# Mutations in a minibinder against Hfq

The target is the bacterial RNA-binding protein Hfq.

Target sequence: MAKIKNNCQDNFLQQVRREKVGVIIYLVNGFQLKGIVRGYDNFTLFLENEGKIQMVYKHAITTISPMKPIKIAFSPVQDIQEMSDKKIVSENEDNEE

Starting binder: SNEFYFIFFFLPDDKEEAQNEVYALLAEAIRAAKKGASKKRFRRIRRRIVRILRKNFPSRAKMYLKFLSIQFSEFIKYAEKNQ

This is the structural model for those sequences.
């Protein structure tokens, strides 16, 4: 499995879940979902609203907007810089692991 | 003071290089906002993101560009507070 890809998404989801920040999830069909992220995996996330949990497929999501300001503390910057330093190697072999 | 409204873009993973490049450019914009960068810097970064989104994700591009405009307005407002 590709362990390296999509770290930015997981970092964002981890931050909003840890800080219990409510989010608005915008779907490709124009529908909006509101709630707190309770969990996620590579393909889905679980959103809680009013005590009910629903599963949302990541591929159906265009954007997620926090309902209040968040610290920009997820580190796509750190991970991206490490990827950039390894870009020559990664273009040849780095898509696994 | 290091907080603002951040819209996260969920890009399809079938174009991994394009996805990573957009995320890198958004990270660059975040750094620029924290350093109080000029509007010219943000316009340059946004233009590059727009090109990638239109080329690689055409079916979603209109929706992404709408939210991108909102996000860059927030970056510019935040940068002005740090000038």
């Amino acid at each position: 499995m590709a362990k390296i890809k999509n770290n930015c998404q997981d970092n964002f989801l981890q931050q909003v879940r840890r800080e219990k920040v409510g989010v608005i999830i915008y779907l490709v069909n124009g529908f909006q979902l509101k709630g707190i992220v309770r969990g996620y995996d590579n393909f889905t996330l679980f959103l809680e609203n009013e005590g009910k949990i629903q599963m949302v497929y990541k591929h159906a999501i265009t954007t997620i907007s926090p309902m209040k300001p968040i610290k920009i503390a997820f580190s796509p910057v750190q991970d991206i810089q490490e990827m950039s330093d390894k870009k020559i190697v990664s273009e040849n072999e780095d898509n696994e692991e | 003071s290091n907080e603002f409204y951040f819209i996260f873009f969920f890009l399809p993973d079938d174009k991994e290089e394009a996805q990573n490049e957009v995320y890198a450019l958004l990270a660059e914009a975040i750094r620029a906002a924290k350093k109080g960068a000029s509007k010219k810097r943000f316009r340059r970064i946004r233009r590059r993101i727009v090109r990638i989104l239109r080329k690689n994700f055409p079916s979603r591009a209109k929706m992404y560009l709408k939210f991108l405009s909102i996000q860059f307005s927030e970056f510019i407002k935040y940068a002005e507070k740090n000038q």

All structures and binding effects here are computed rather than measured, and may be mistaken.

## The binder's first strand and its surroundings

The first mutant changes binder asparagine 2 to aspartate, phenylalanine 8 to tryptophan, tyrosine 23 to phenylalanine and arginine 60 to histidine. Asn2 grazes target Ile70 to Ile72, Phe8 and Tyr23 meet target Cys8 and Gln9, and Arg60 hydrogen-bonds to the backbone of target His59 and Ile61. The mutations likely make binding far looser than at the start. No reliable complex emerges, and no single mutation can be blamed.

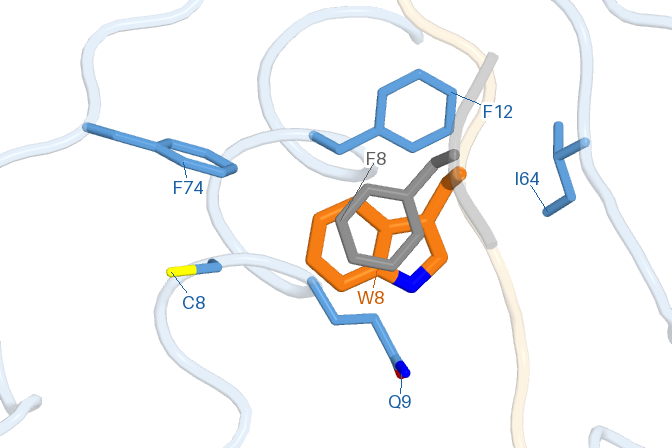
Phenylalanine 8 to tryptophan near target Cys8, Gln9 and Phe12, with the old side chain gray, the new one orange and target residues blue. Only one of the repeated predictions is pictured each time, with dashes for its possible hydrogen bonds; the text follows the consensus of the predictions, so the two can differ.

Binder Glu3 rests against target Pro69, Ile70 and Lys71. With glutamate 3 to proline, binding is likely on par with the starting sequence, which remains the working design. Proline touches the same residues, suggesting that the charge is dispensable.

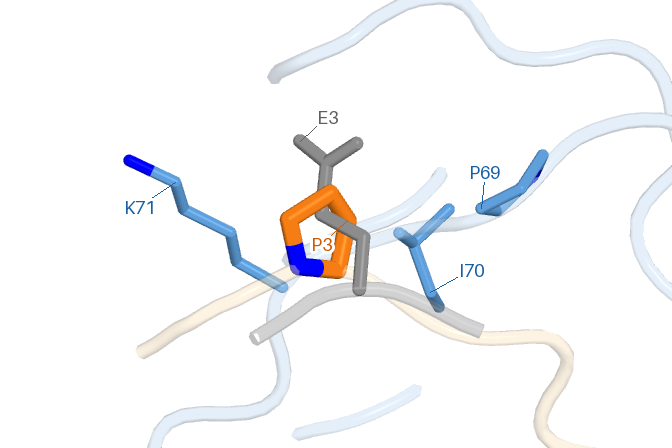
Glutamate 3 to proline beside target Pro69, Ile70 and Lys71.

Alanine 24 to tyrosine alters a site in the binder's first helix with no lasting target contact. Predicted binding is equivalent to the working design's. The ring finds no steady partner either, and alanine stays.

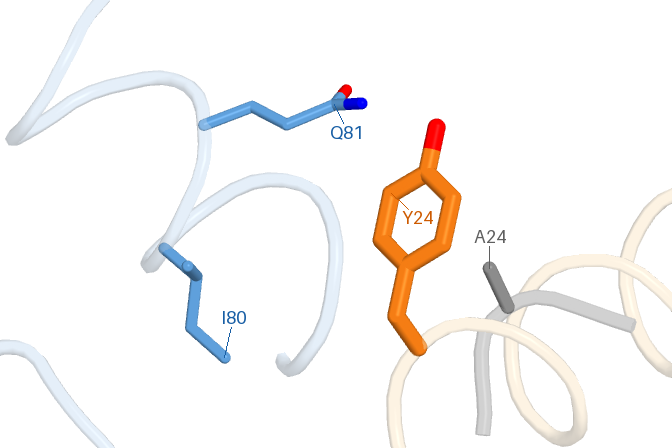
Alanine 24 to tyrosine with target Ile80 and Gln81.

The next mutant combines glutamate 3 to arginine, phenylalanine 4 to arginine, phenylalanine 8 to glutamate and phenylalanine 10 to serine. Binder Glu3 and Phe4 lie along the target's Ile70 loop, while Phe8 and Phe10 cover target Phe12 and Leu13, respectively. In prediction, this looks like a much worse binder than the working design. It has no dependable placement, plausibly because polar groups replace rings that covered a hydrophobic surface.

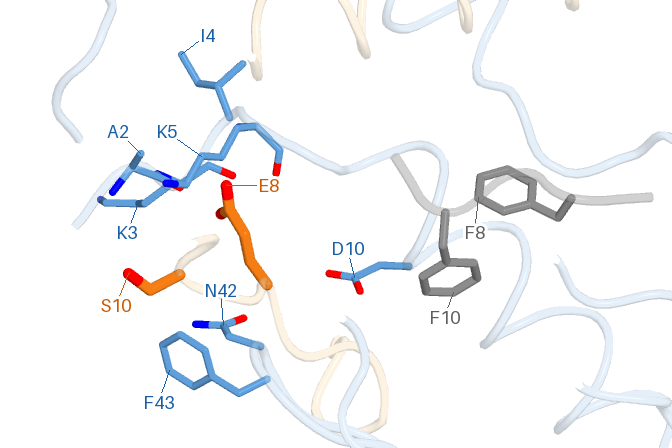
Phenylalanine 8 to glutamate and phenylalanine 10 to serine, laid onto the earlier pose, with target residues including Lys5, Asp10 and Phe43.

## The N-terminal loop

Glutamate 3 to leucine revisits the binder site touching target Pro69, Ile70 and Lys71. The complex is likely no different in strength from the working design's. Leucine keeps those contacts without apparent benefit, so glutamate stays.

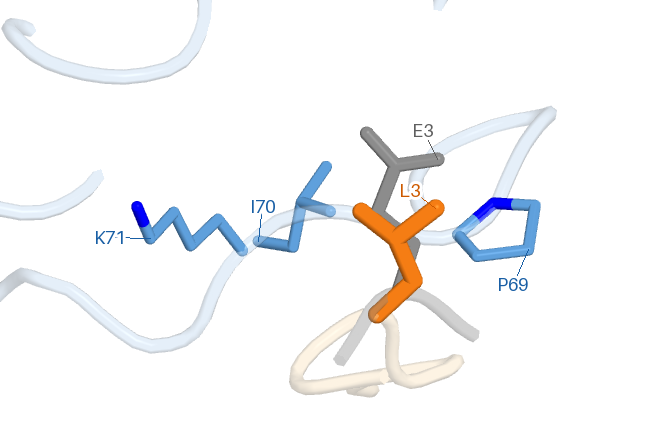
Glutamate 3 to leucine beside target Pro69, Ile70 and Lys71.

Phenylalanine 4 to proline replaces a binder residue that touches target Ile72 and shares a backbone hydrogen bond with target Ile70. The predicted effect on binding is favorable, and this becomes the working design. Pro4 makes no lasting contact, but binder Tyr5 gains packing and a hydrogen bond to the backbone of target Pro66. Proline restricts the backbone and may settle the loop in a more useful shape.

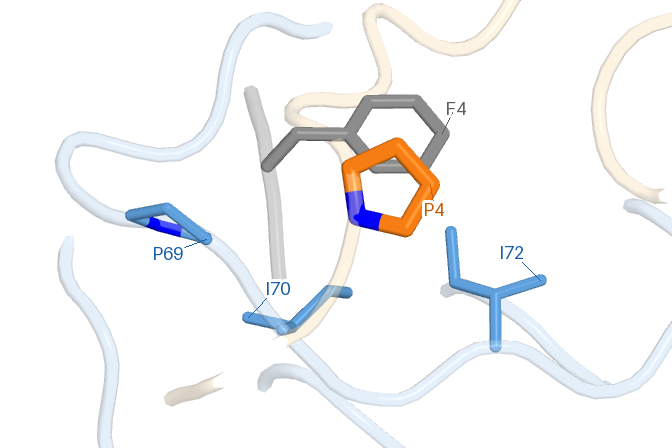
Phenylalanine 4 to proline with target Pro69, Ile70 and Ile72.

## The helices, loop and strand

Arginine 60 to asparagine shortens the binder's third-helix residue that hydrogen-bonds to the backbone of target His59 and Ile61. It likely makes binding looser than in the working design. Asn60 only brushes target Val28 and Thr62, probably lacking the reach for those bonds.

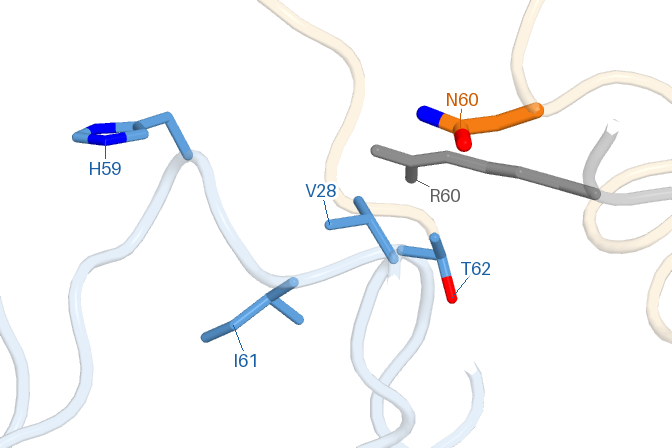
Arginine 60 to asparagine near target Val28, His59, Ile61 and Thr62.

Another mutant joins tyrosine 5 to valine, glutamine 19 to glutamate, tyrosine 23 to glutamate and leucine 26 to methionine. Binder Tyr5 contacts target Pro66 and Lys68, and Tyr23 contacts target Cys8 and Gln9. Binder Gln19 and Leu26 graze target Gln9 and Phe74, respectively. The result is likely a far poorer binder than the working design. Its placement is uncertain; losing the Tyr23 ring may contribute, but the effects cannot be separated.

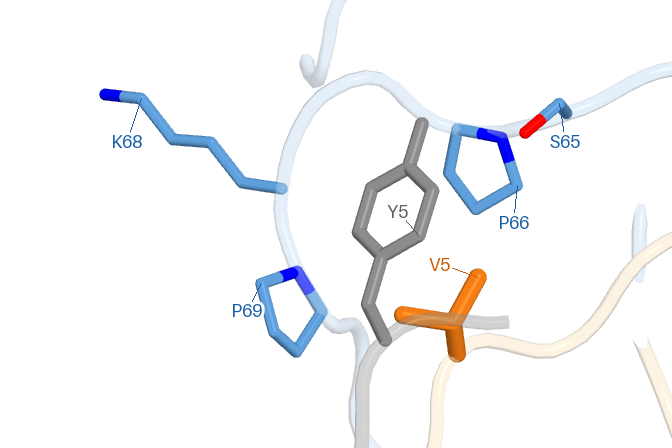
Tyrosine 5 to valine with target Ser65, Pro66, Lys68 and Pro69.

Lysine 34 to glutamate reverses a charge in the binder's first helix, at a site that initially touches target Ile72 but has no steady contact in the working design. Predicted binding is weaker. The binder shifts, yet Glu34 also lacks a partner, so the contacts do not explain the loss.

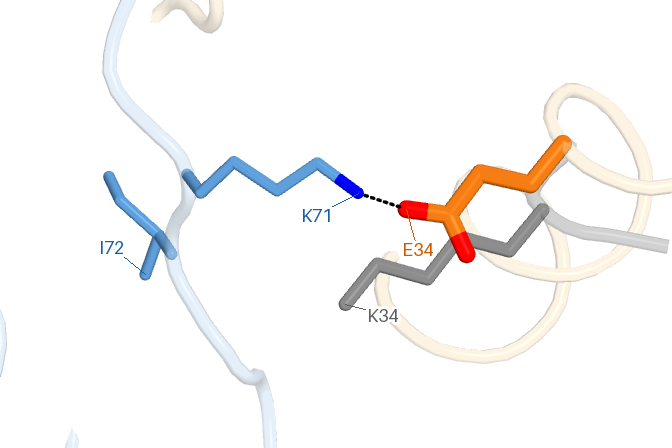
Lysine 34 to glutamate with target Lys71 and Ile72.

Glutamate 3 to phenylalanine, phenylalanine 6 to tryptophan, phenylalanine 8 to tyrosine and phenylalanine 9 to histidine come together next. Their original target partners include Ile70, Ile72, Phe12 and Thr63, respectively. The modelled mutant looks far worse than the working design. No trustworthy complex forms, perhaps because larger or more polar rings fit this surface poorly.

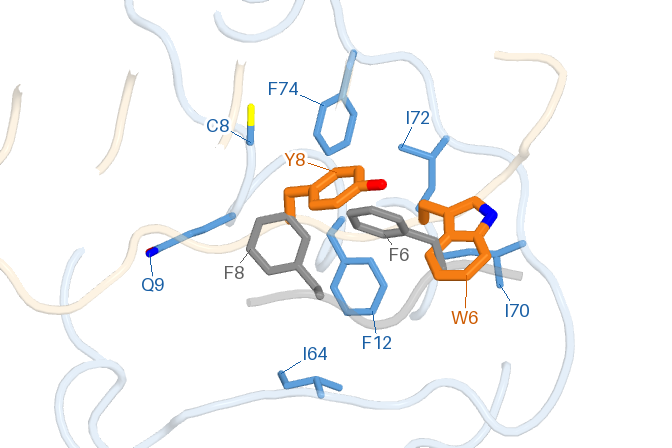
Phenylalanine 8 to tyrosine and phenylalanine 6 to tryptophan, laid onto the earlier pose, with target Phe12, Ile72 and Phe74.

The following mutant carries tyrosine 5 to histidine, arginine 31 to tryptophan, lysine 34 to arginine and phenylalanine 67 to tyrosine. Binder Tyr5 meets target Pro66 and Lys68, Phe67 meets target Tyr26 and Thr63, and the others lack steady contacts. The complex is likely looser than the working design's. His5 trades its site's old contacts for a hydrogen bond to target Ser65, Trp31 stays unengaged, Arg34 grazes target Ile72, and Tyr67 packs as before. The cause remains unresolved.

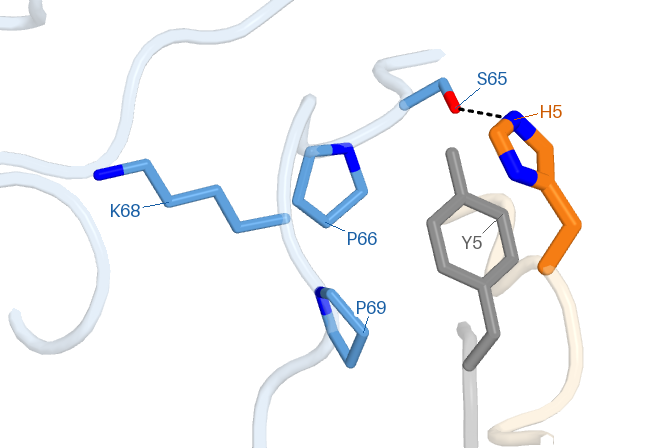
Tyrosine 5 to histidine with target Ser65, Pro66, Lys68 and Pro69.

Tyrosine 5 to valine is now made alone, removing the binder ring that lies on target Pro66 and Lys68. Its computed effect on binding is favorable, and it joins Pro4 in the working design. The binder repositions, with Val5 against target Ile72 and Phe74, and binder Tyr23 also reaching Phe74. A compact nonpolar side chain seems to suit this patch, a benefit hidden in the earlier combination.

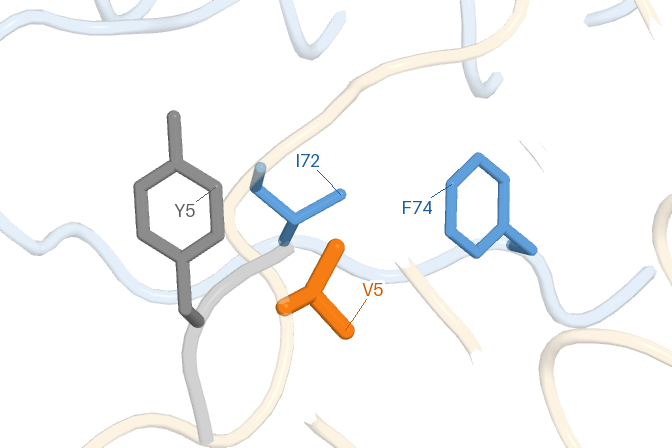
Tyrosine 5 to valine near target Ile72 and Phe74, with the old binder laid onto the new pose.

## The first helix and the loop beyond it

Glycine 36 to asparagine changes a binder loop residue with no steady target contact. It likely makes binding much looser than in the working design. Asn36 is also unengaged, and binder Tyr23 loses contact with target Asn6. This explains little, though the turn may need backbone angles that glycine adopts most easily.

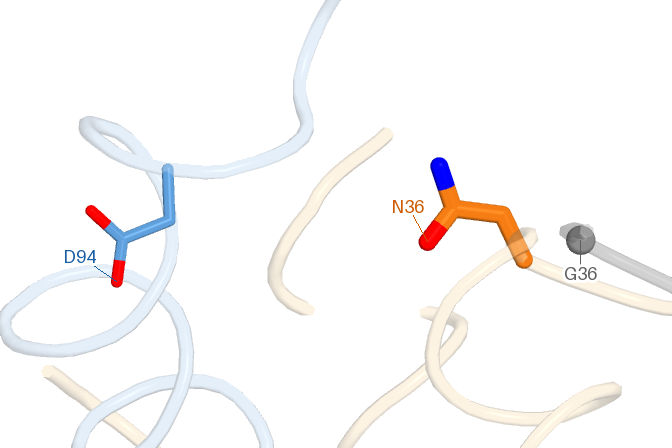
Glycine 36 to asparagine with target Asp94.

Binder Leu26 now sits against target Phe74. Leucine 26 to glutamate likely gives a far poorer binder than the working design. Glu26 hardly reaches Phe74, the binder moves, and its Phe8 loses target Ile72. A carboxylate is probably costly to bury in this hydrophobic cluster.

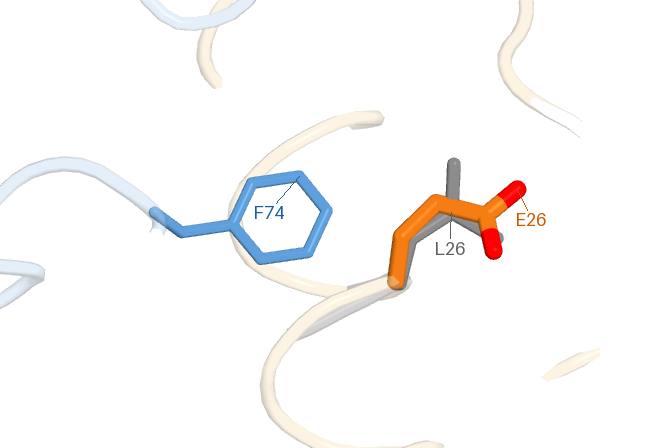
Leucine 26 to glutamate near target Phe74, with the old binder laid onto the new pose.

## The third helix and the N-terminal loop

Alanine 24 to glycine, lysine 40 to arginine, methionine 63 to glutamine and phenylalanine 67 to histidine form the next mutant. The first two sites lack steady contacts, binder Met63 skims target Val28, Thr62 and their neighbors, and Phe67 lies on target Tyr26 and Thr63. Predicted binding is stronger, and all four enter the working design. Gln63 settles against target Val28 and Thr62 and hydrogen-bonds to the Val28 backbone. His67 keeps the ring contacts and adds a hydrogen bond to target Thr63. These bonds may explain the gain, although no mutation is tested alone.

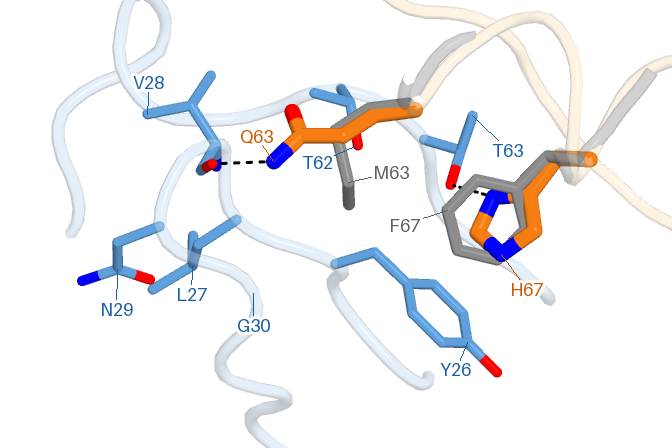
Methionine 63 to glutamine and phenylalanine 67 to histidine near target Tyr26, Val28, Thr62 and Thr63.

Phenylalanine 6 to isoleucine alters a binder residue whose backbone hydrogen-bonds to target Ser65. The modelled mutant looks like a worse binder than the working design. Ile6 reaches target Ile72, but the bond disappears, binder Val5 loses Ile72, and binder Glu3 loses target Pro69. The branched side chain may rearrange the loop at its neighbors' expense.

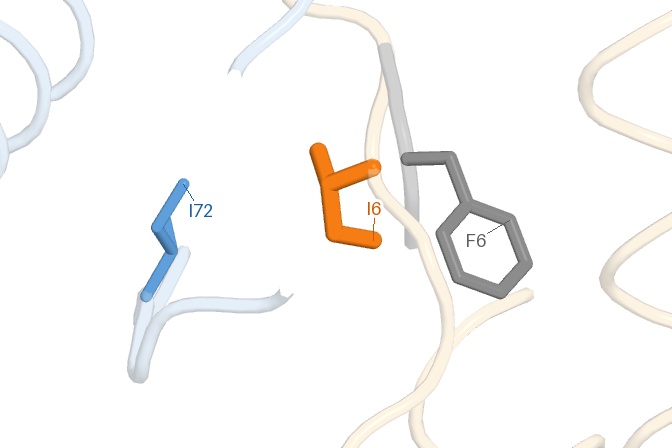
Phenylalanine 6 to isoleucine beside target Ile72.

Another mutant combines glutamate 3 to leucine, valine 5 to tyrosine, leucine 26 to methionine and glutamine 63 to asparagine. The first three binder residues contact the target loop from Pro69 to Phe74, while Gln63 bonds to target Val28. The complex is likely looser than the working design's. The binder shifts: Leu3 meets target Ile72, Tyr5 and Met26 leave target Phe74, and Asn63 touches target Thr62 without bonding to Val28. Both lost packing and shorter reach may contribute.

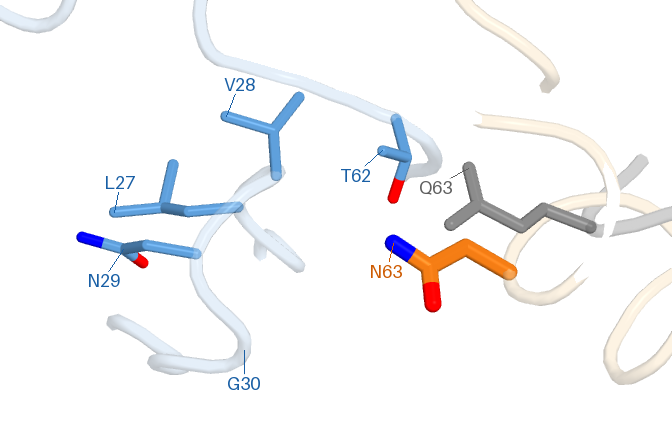
Glutamine 63 to asparagine near target Val28 and Thr62.

## The whole interface

The best design carries phenylalanine 4 to proline, tyrosine 5 to valine, alanine 24 to glycine, lysine 40 to arginine, methionine 63 to glutamine and phenylalanine 67 to histidine. It is predicted to bind far better than the start.

Final binder: SNEPVFIFFFLPDDKEEAQNEVYGLLAEAIRAAKKGASKRRFRRIRRRIVRILRKNFPSRAKQYLKHLSIQFSEFIKYAEKNQ

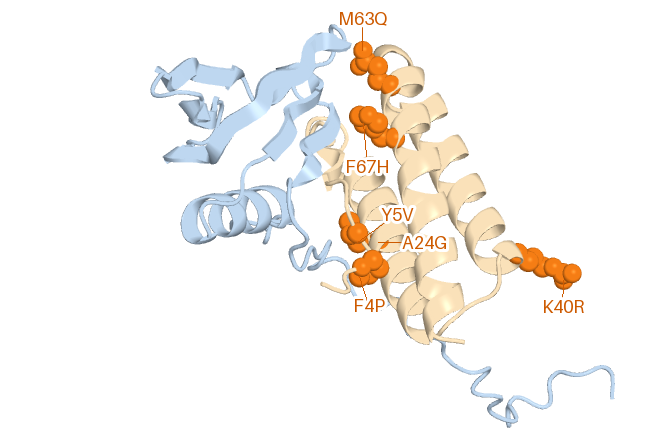
The final complex, with the target pale blue, the binder pale orange and side chains that differ from the start as orange spheres.

The predictions favor a binder strand that pairs with the backbone of target Thr62 and Ile64, laying binder Phe8 and Phe10 over target Phe12 and Leu13. Beside it, binder Val5, Tyr23 and Leu26 supply hydrophobic packing around target Phe74. The N-terminal loop does best with proline at 4 and phenylalanine at 6, while position 3 tolerates glutamate, proline or leucine.

In the binder's third helix, the predictions favor polar side chains long enough to hydrogen-bond to the target: arginine at 60 and, on joint evidence only, glutamine at 63 and histidine at 67. They disfavor shortening Arg60, placing glutamate at 26 or 34, swapping Gly36 for asparagine, and replacing several of the loop and strand phenylalanines at once.